The binder, an antibody Fv, covers a mostly helical face of polyhydroxyalkanoic acid synthase from Pseudomonadota (the sequence may be one domain of it). This surface combines charged and nonpolar helix residues, an arginine on a nearby strand, and a patch of leucines and phenylalanines.

Target sequence: MSNFVIHREHGISKAQAFEITEDWIVSAEKDYKMHCDVVRSDEQIRVNFSRAGVTGTLTVDDKVFDMQAKLGFLFKSFLPLIEKTVNQNLDNALQAVKDR

Starting design: VH: DVQLQESGPSLVKPSQTLSLTCSVTGDPDSGFSASWIRKFPGNRLEYMGYVRSTRFINYNPSLKSRISITRDTSKNQYYLDLNSVTTEDTATYYCANGQYEYWGQGTLVTVSA VL: DIVLTQSPATLSVTPGNSVSLSCRASQSIAKFLHWYQQKSHESPRLLIKYADELMSGIPSRFSGSGSGTDFTLSINSVETEDFGMYFCQQSLLFLQTFGGGTKLEIK

In silico complex, binder last:
Amino acid sequence: MSNFVIHREHGISKAQAFEITEDWIVSAEKDYKMHCDVVRSDEQIRVNFSRAGVTGTLTVDDKVFDMQAKLGFLFKSFLPLIEKTVNQNLDNALQAVKDR
Amino acid sequence: DVQLQESGPSLVKPSQTLSLTCSVTGDPDSGFSASWIRKFPGNRLEYMGYVRSTRFINYNPSLKSRISITRDTSKNQYYLDLNSVTTEDTATYYCANGQYEYWGQGTLVTVSA
Amino acid sequence: DIVLTQSPATLSVTPGNSVSLSCRASQSIAKFLHWYQQKSHESPRLLIKYADELMSGIPSRFSGSGSGTDFTLSINSVETEDFGMYFCQQSLLFLQTFGGGTKLEIK
Repeated sequence: MSNFVIHREHGISKAQAFEITEDWIVSAEKDYKMHCDVVRSDEQIRVNFSRAGVTGTLTVDDKVFDMQAKLGFLFKSFLPLIEKTVNQNLDNALQAVKDR
Repeated sequence: DVQLQESGPSLVKPSQTLSLTCSVTGDPDSGFSASWIRKFPGNRLEYMGYVRSTRFINYNPSLKSRISITRDTSKNQYYLDLNSVTTEDTATYYCANGQYEYWGQGTLVTVSA
Repeated sequence: DIVLTQSPATLSVTPGNSVSLSCRASQSIAKFLHWYQQKSHESPRLLIKYADELMSGIPSRFSGSGSGTDFTLSINSVETEDFGMYFCQQSLLFLQTFGGGTKLEIK
């Protein structure tokens, strides 16, 4: 089991951060075979996600994106690639909001 | 049902930018995503990249410095730009949805001087 | 990259006989393996997702099996419309890769 953590202060509005989070939930469920249990409140969105070889939690509030994930042996050699990809997607999402 | 169709030039000169459009019709939902895949002479398929929204984009690392995939939500169109092409980029280019259940017809792009 | 190796490159069969096509992954991909058919001048058609889930509208003579590194597409009693190219594809990672294909042709 390999853990990875992403903690990113986003610097955008809560509404914008929630929009990014909802987009990510849709992609995860539709295109990546993730099962997502989502709890939404005025203050945060919390997602518990899982699929074969992956479990984790994403918490998004008015200040941060916080992801903690556990990856099974299937992903052991790909941890750097996965971490880079998730961070690049977050970078792209935040930049798209700021360019508007 | 959802339908996809590629459009763009069939001939591009080396060093230019290859630009293609994928048009989506048939009432795609807000969760619709698109991938670009190309098939080289010799029947090799290569995943190029994926976009669901401006907030979720992935590229094949081998193309990262040359590729851009974008979306116009109001037109239900997805765009592929591949910069600095060479004859090795000659292929049939397909767009498909993220689950690969719907594919366009494909468009052959030849890169030749 | 996860390399998918399909064998044989060409498989000749008389209609009515059954065949199996092989796809082997360079590492375990669990059941994140999908099969496509592509006939001449057509787009790929998704047949089977996640190793063994037959897509709606695909004839029941098609089936898939395997997990980990070794996967099989089986066609029971091949029909004339089944001839063409068959590709496997992995989706363990966002960086998806395809096998080199197997050509199914009439014997």

Every structure and every effect on binding here is a computer model's judgment, not a measurement. Binder residues carry H: for the heavy chain or L: for the light chain, target residues have no prefix, and numbering is sequential along each chain. Each mutant is made from the running best, initially the starting design, and compared with it.

## H:R55I + L:Q27N

What happens when an arginine in CDR-H2 becomes isoleucine and a glutamine in CDR-L1 is shortened? H:R55I + L:Q27N is predicted to bind better and becomes the running best.

H:R55 forms a salt bridge with D23 and a backbone hydrogen bond to W24, but sits near the like charge of R100. H:I55 gives up those bonds and rests against E19, I20, D23 and A93. L:N27 keeps the contact with F78 but loses a hydrogen bond to the L74 backbone. Nonpolar packing and relief from repulsion may help, though this pair cannot separate the mutations' effects.

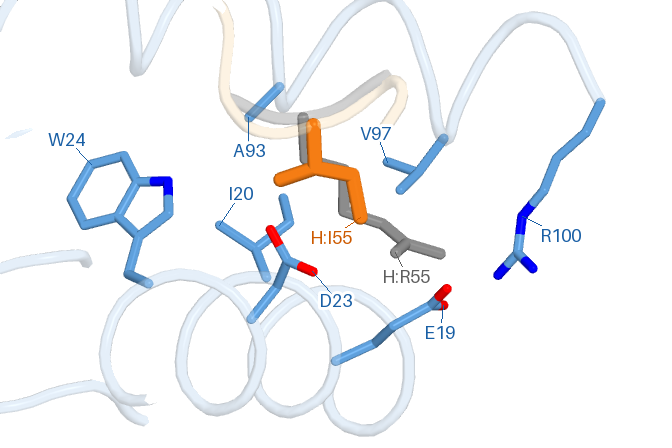
H:R55I beside E19, I20, D23, A93 and R100, with the old side chain gray, the new one orange and target residues blue. These views use one predicted model apiece and draw its polar contacts as dashes; the description keeps to bonds found in a majority of the models.

## H:I55G + L:N27Q

What if that isoleucine becomes glycine while the glutamine returns? H:I55G + L:N27Q is a predicted loss and is set aside.

H:G55 has no stable hold on the target, and the binder adopts a different pose, with L:Q27 away from F78 and only grazing L81, K84 and Q88. Removing the isoleucine may release an anchor, but either mutation could contribute.

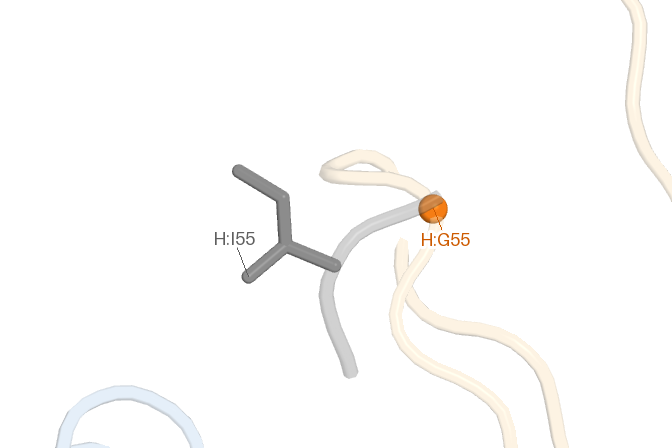
H:I55G, with the old binder laid onto the new pose and no target residue near enough to draw.

## H:T54R

How does a positive charge fare next to H:I55? H:T54R is predicted to destabilize the complex, so threonine stays.

H:T54 only brushes A96. The arginine ends up near R100 without gaining a salt bridge, and framework residue H:K64 loses contact with Q88. Repulsion between the arginines is a plausible cost in this setting.

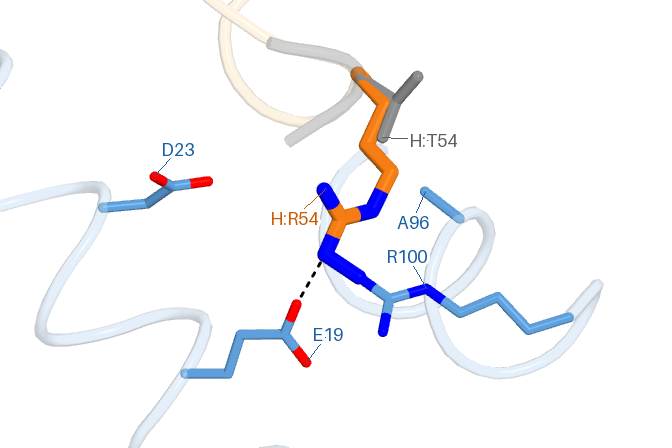
H:T54R with E19, D23, A96 and R100.

## H:Q99E + L:F32N

What do an acid in CDR-H3 and a small amide in CDR-L1 do together? The mutant H:Q99E + L:F32N is predicted to bind worse and is dropped.

H:Q99 hydrogen-bonds to D31 and the K30 backbone. Glutamate lacks the amide's donor group and keeps neither bond. L:F32 lies against R51 and A52, whereas asparagine scarcely reaches R51. Elsewhere, H:R52 shifts its salt bridge from D23 to D31. Both mutated sites lose contacts, so either may be responsible.

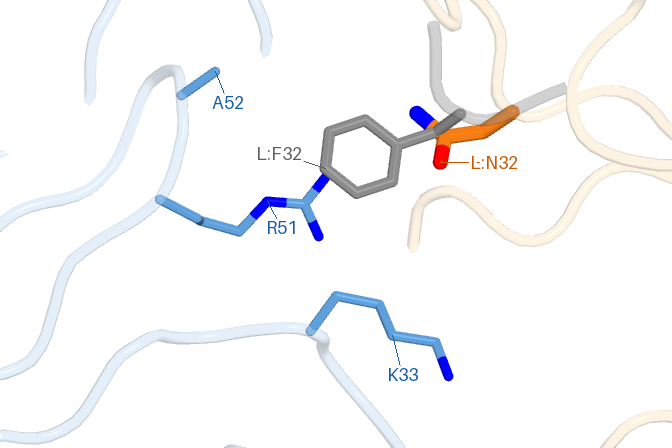
L:F32N beside K33, R51 and A52.

## H:D29S

Does the salt bridge from CDR-H1 matter? H:D29S leaves predicted binding about the same, and the running best keeps its aspartate.

H:D29 pairs with K30, while serine makes no lasting contact. The bridge may add little, as is common when water competes for charged groups.

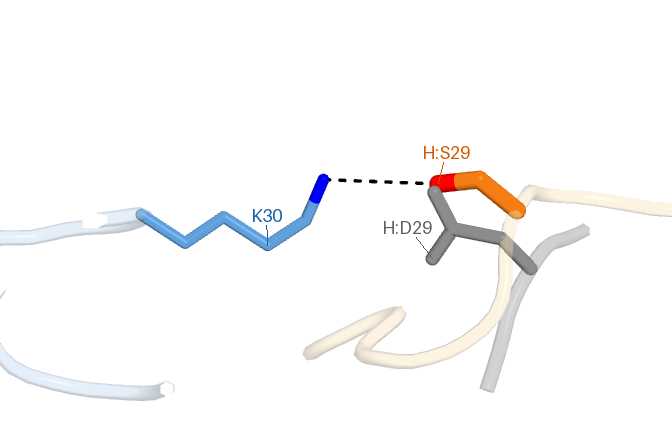
H:D29S next to K30.

## L:F32W + L:L92N

What follows from a larger ring in CDR-L1 and a polar residue in CDR-L3? L:F32W + L:L92N brings a large predicted loss and is discarded.

The tryptophan keeps R51 but trades A52 for K33. L:N92 touches F75 and F78, yet lacks the backbone hydrogen bond that L:L92 makes to R51. Both L:N27 and L:L93 lose F78, which suggests that the light chain fits the hydrophobic patch less well, despite new contacts with I82.

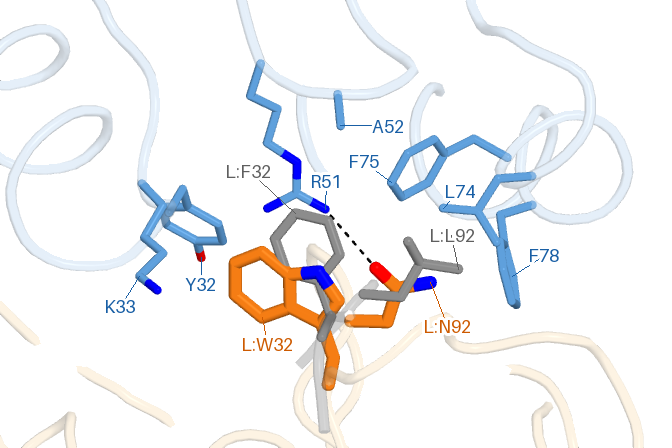
L:F32W + L:L92N among K33, R51, A52, F75 and F78.

## H:I57L + L:F32E

How does an acid facing R51 fare alongside a conservative CDR-H2 swap? H:I57L + L:F32E is predicted to destabilize the complex, and neither mutation is kept.

L:E32 forms a salt bridge with R51 in place of the ring's packing on R51 and A52. Leucine at H:57, like isoleucine, hardly meets N89, but neighboring H:F56 shifts from S27 and Y32 toward I20 and D23. The new charge pair apparently fails to offset the other changes.

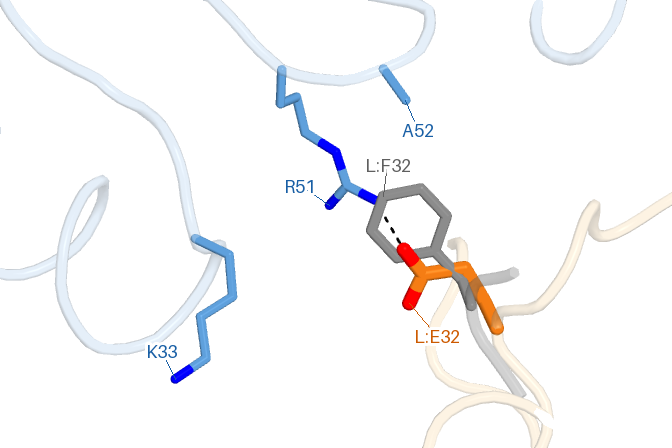
L:F32E with K33, R51 and A52.

## L:Y50D + L:L93V

What if two light-chain side chains shrink, one becoming acidic? L:Y50D + L:L93V is predicted to bind far worse, leaving the running best unchanged.

L:Y50 in CDR-L2 lies against K33, but aspartate finds no steady partner despite its complementary charge. L:V93 still touches F75 and F78, as leucine does. Across the interface, H:R52 loses its bonds to D23 and S27 and pairs with D31. The missing ring, the shorter hydrophobic side chain and this rearrangement could all contribute.

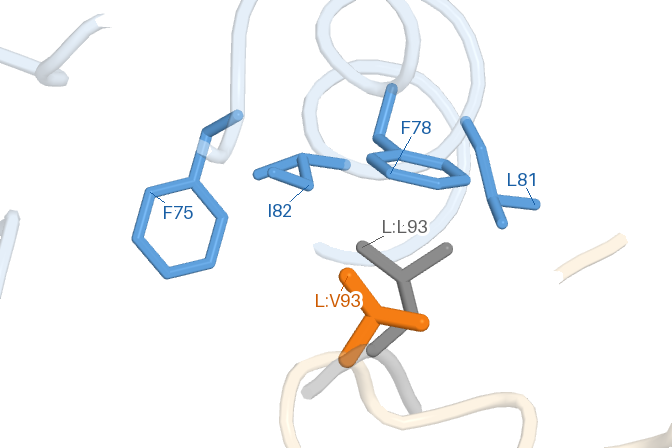
L:L93V near F75, F78, L81 and I82.

## H:I57F + L:F32Y

What comes of adding a ring to CDR-H2 and a hydroxyl to CDR-L1? The result for H:I57F + L:F32Y is a predicted loss, so the pair is left behind.

H:F57 reaches N92, where isoleucine only skims N89. L:Y32 keeps R51 and exchanges A52 for K33, and H:K64 leaves Q88. These modest contact changes do not clearly explain the result.

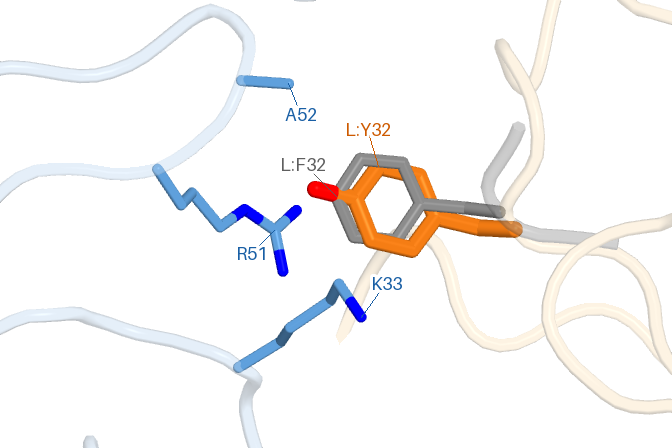
L:F32Y beside K33, R51 and A52.

## L:L92Q

How does glutamine compare with leucine between R51 and F75? L:L92Q is predicted to bind worse, and leucine remains.

Glutamine preserves the backbone hydrogen bond to R51 and the contact with F75, and adds a hydrogen bond to R51. However, L:F32 loses A52. A nonpolar side chain probably suits the neighborhood of F75 better, since an amide must shed water to sit there. That reading also fits the earlier asparagine mutant.

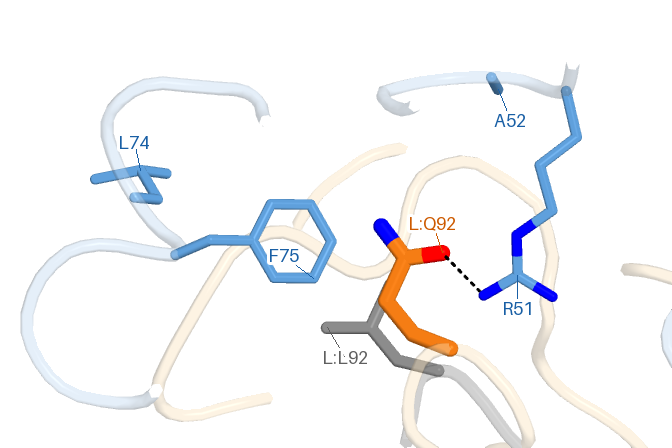
L:L92Q among R51, A52, L74 and F75.

## H:G31W + L:F32I

What if CDR-H1 gains a ring while CDR-L1 gives one up? H:G31W + L:F32I is predicted to destabilize the complex greatly and is not carried forward.

In the running best, H:G31 lightly touches V26 and K30, and L:F32 covers R51 and A52. The mutant cannot be placed reliably on the target, so its contacts are unknown. Crowding by tryptophan and loss of aromatic packing are only possible explanations.

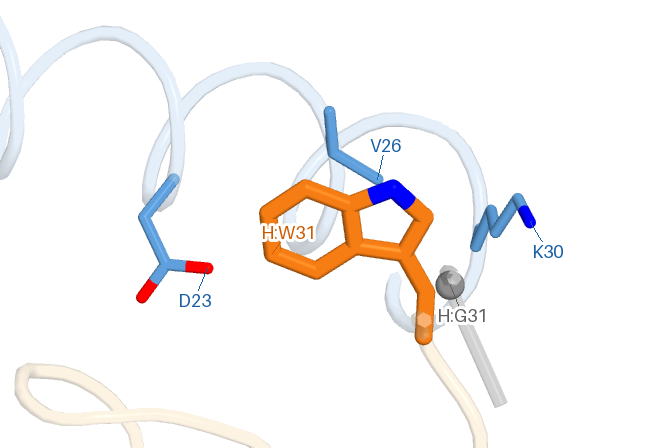
H:G31W with D23, V26 and K30.

## H:R52S + L:Q96R

What happens when CDR-H2 gives up an arginine and CDR-L3 gains one? H:R52S + L:Q96R is predicted to stabilize the complex, and both mutations join the running best.

H:R52 forms a salt bridge with D23 and also contacts V26 and S27. Serine keeps just a hydrogen bond to D23, while new hydrogen bonds link H:T54 to D23, H:Y50 to S27 and the H:G31 backbone to K30. L:Q96 has no consistent partner, but arginine reaches the D31 backbone and lies against Y32, which H:F56 and H:N58 release. The smaller serine may let its loop settle, or the longer arginine may supply the gain.

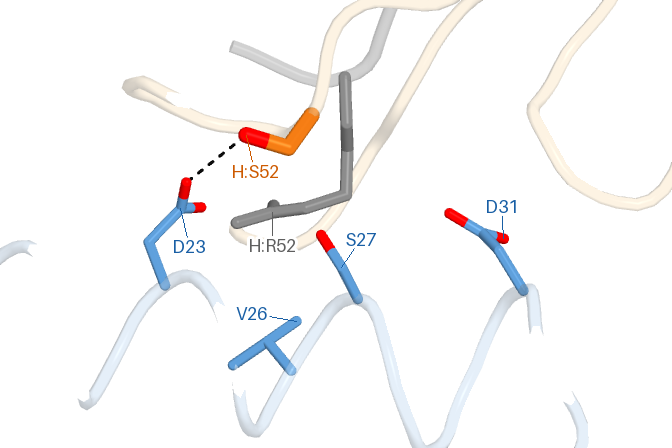
H:R52S beside D23, V26, S27 and D31.

## H:F56Y

Does a hydroxyl on the CDR-H2 phenylalanine make a difference? H:F56Y is predicted to be roughly neutral, so phenylalanine stays.

Either ring sits against W24 and N89, and either backbone hydrogen-bonds to D23. The hydroxyl gains no evident partner, and H:Q99 loses its bond to D31. The shared aromatic ring appears to do the work.

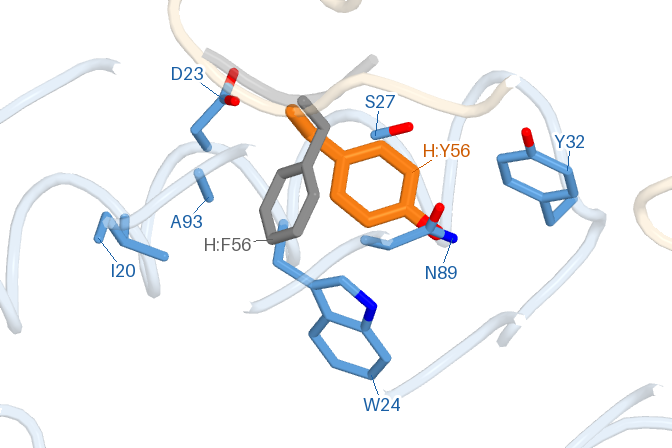
H:F56Y among D23, W24, Y32 and N89.

## H:T54R alongside H:S52 and L:R96

How does arginine at H:54 fare in the current running best? Here H:T54R gives a large predicted gain and is carried forward.

Threonine hydrogen-bonds to D23. Arginine packs along E19 and D23, forms a salt bridge with E19 and bonds to D23 through its backbone, while H:F56 regains Y32. Earlier, the same mutation leaves the arginine near R100 for a predicted loss. The backgrounds differ only by H:R52S + L:Q96R, so that pair changes its effect, perhaps because removing H:R52 lets the loop approach the acidic helix differently.

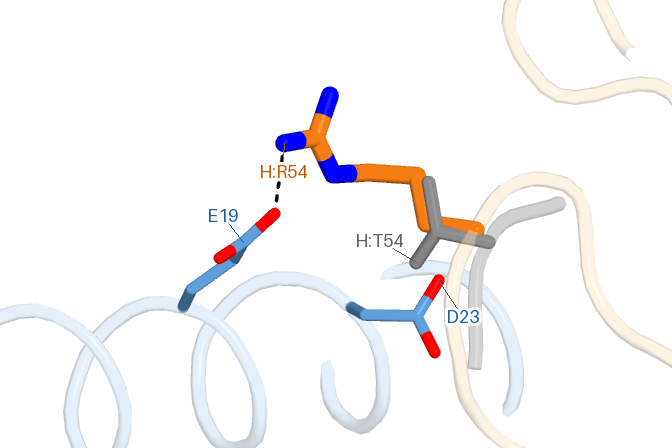
H:T54R next to E19 and D23.

## H:R54G + H:I55G

What if two neighboring CDR-H2 residues become glycine? H:R54G + H:I55G is predicted to bind far worse, and the running best stands.

The salt bridge to E19 disappears, as does the isoleucine's packing against E19, I20, A93 and V97. The glycines merely graze D23, N92 and A93, and H:S52 and H:F56 lose their bonds to D23. Together the two side chains probably anchor the loop, and glycine's flexibility may add to the cost.

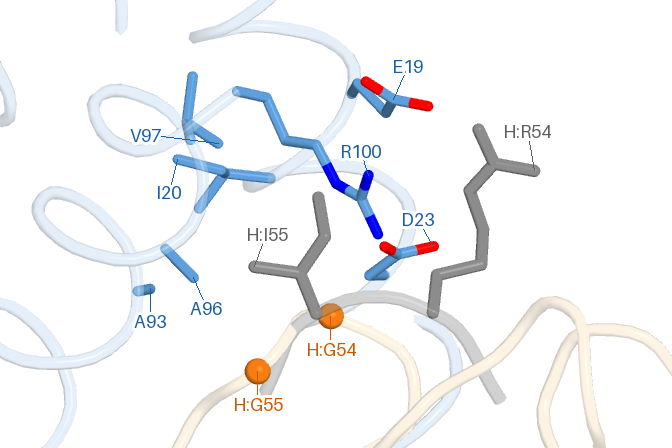
H:R54G + H:I55G with E19, I20, D23, A93 and V97.

## L:N27Q

What does restoring the CDR-L1 glutamine do on its own? L:N27Q is a predicted loss, so asparagine is retained.

Both amides lie against F78, and the mutant even gains a hydrogen bond from H:S53 to D23. The prediction favors asparagine in this background, but the contacts do not show why.

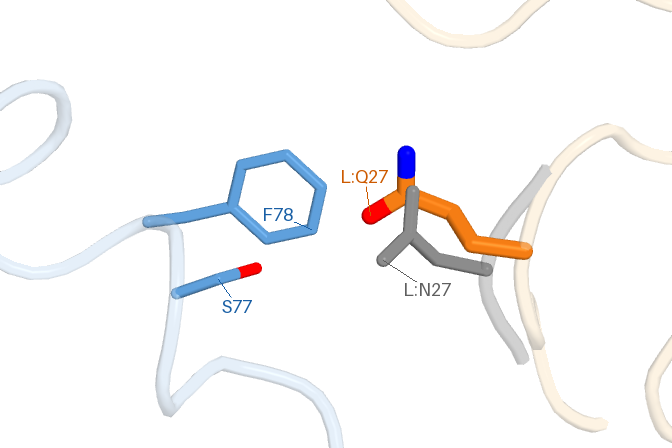
L:N27Q beside S77 and F78.

## What this target wants from a binder

The overall best design carries H:R52S + H:T54R + H:R55I + L:Q27N + L:Q96R. It is predicted to bind far better than the starting design, with a confidently modelled interface.

Final design: VH: DVQLQESGPSLVKPSQTLSLTCSVTGDPDSGFSASWIRKFPGNRLEYMGYVSSRIFINYNPSLKSRISITRDTSKNQYYLDLNSVTTEDTATYYCANGQYEYWGQGTLVTVSA VL: DIVLTQSPATLSVTPGNSVSLSCRASNSIAKFLHWYQQKSHESPRLLIKYADELMSGIPSRFSGSGSGTDFTLSINSVETEDFGMYFCQQSLLFLRTFGGGTKLEIK

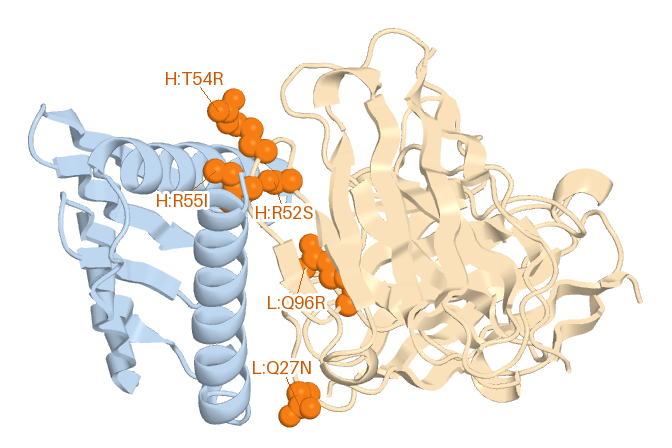
The whole final complex, with the target pale blue, the binder pale orange and side chains that differ from the start as orange spheres.

On the helices, the predictions favor a CDR-H2 that combines charge pairing with nonpolar packing: arginine at H:54 for E19, isoleucine at H:55 against I20, A93 and V97, and phenylalanine or tyrosine at H:56 against W24. The arginine is favored only in the background with a small H:S52 at D23 and a long L:R96 reaching D31 and Y32. Nearby, H:Q99 offers hydrogen bonds to K30 and D31, while the H:D29 salt bridge seems dispensable.

On the light chain, the predictions favor leucine at L:92 beside F75 and asparagine at L:27 beside F78. They also support keeping L:F32 against R51 and A52, L:Y50 against K33 and L:L93 against F75 and F78, although these positions change only in paired mutations.

The changes to avoid, by these predictions, are stripping CDR-H2 side chains down to glycine, placing an amide at L:92 and leaving an unpaired positive charge near R100. Mutants that trade a light-chain ring for an acid are also predicted to bind worse, even when a salt bridge forms.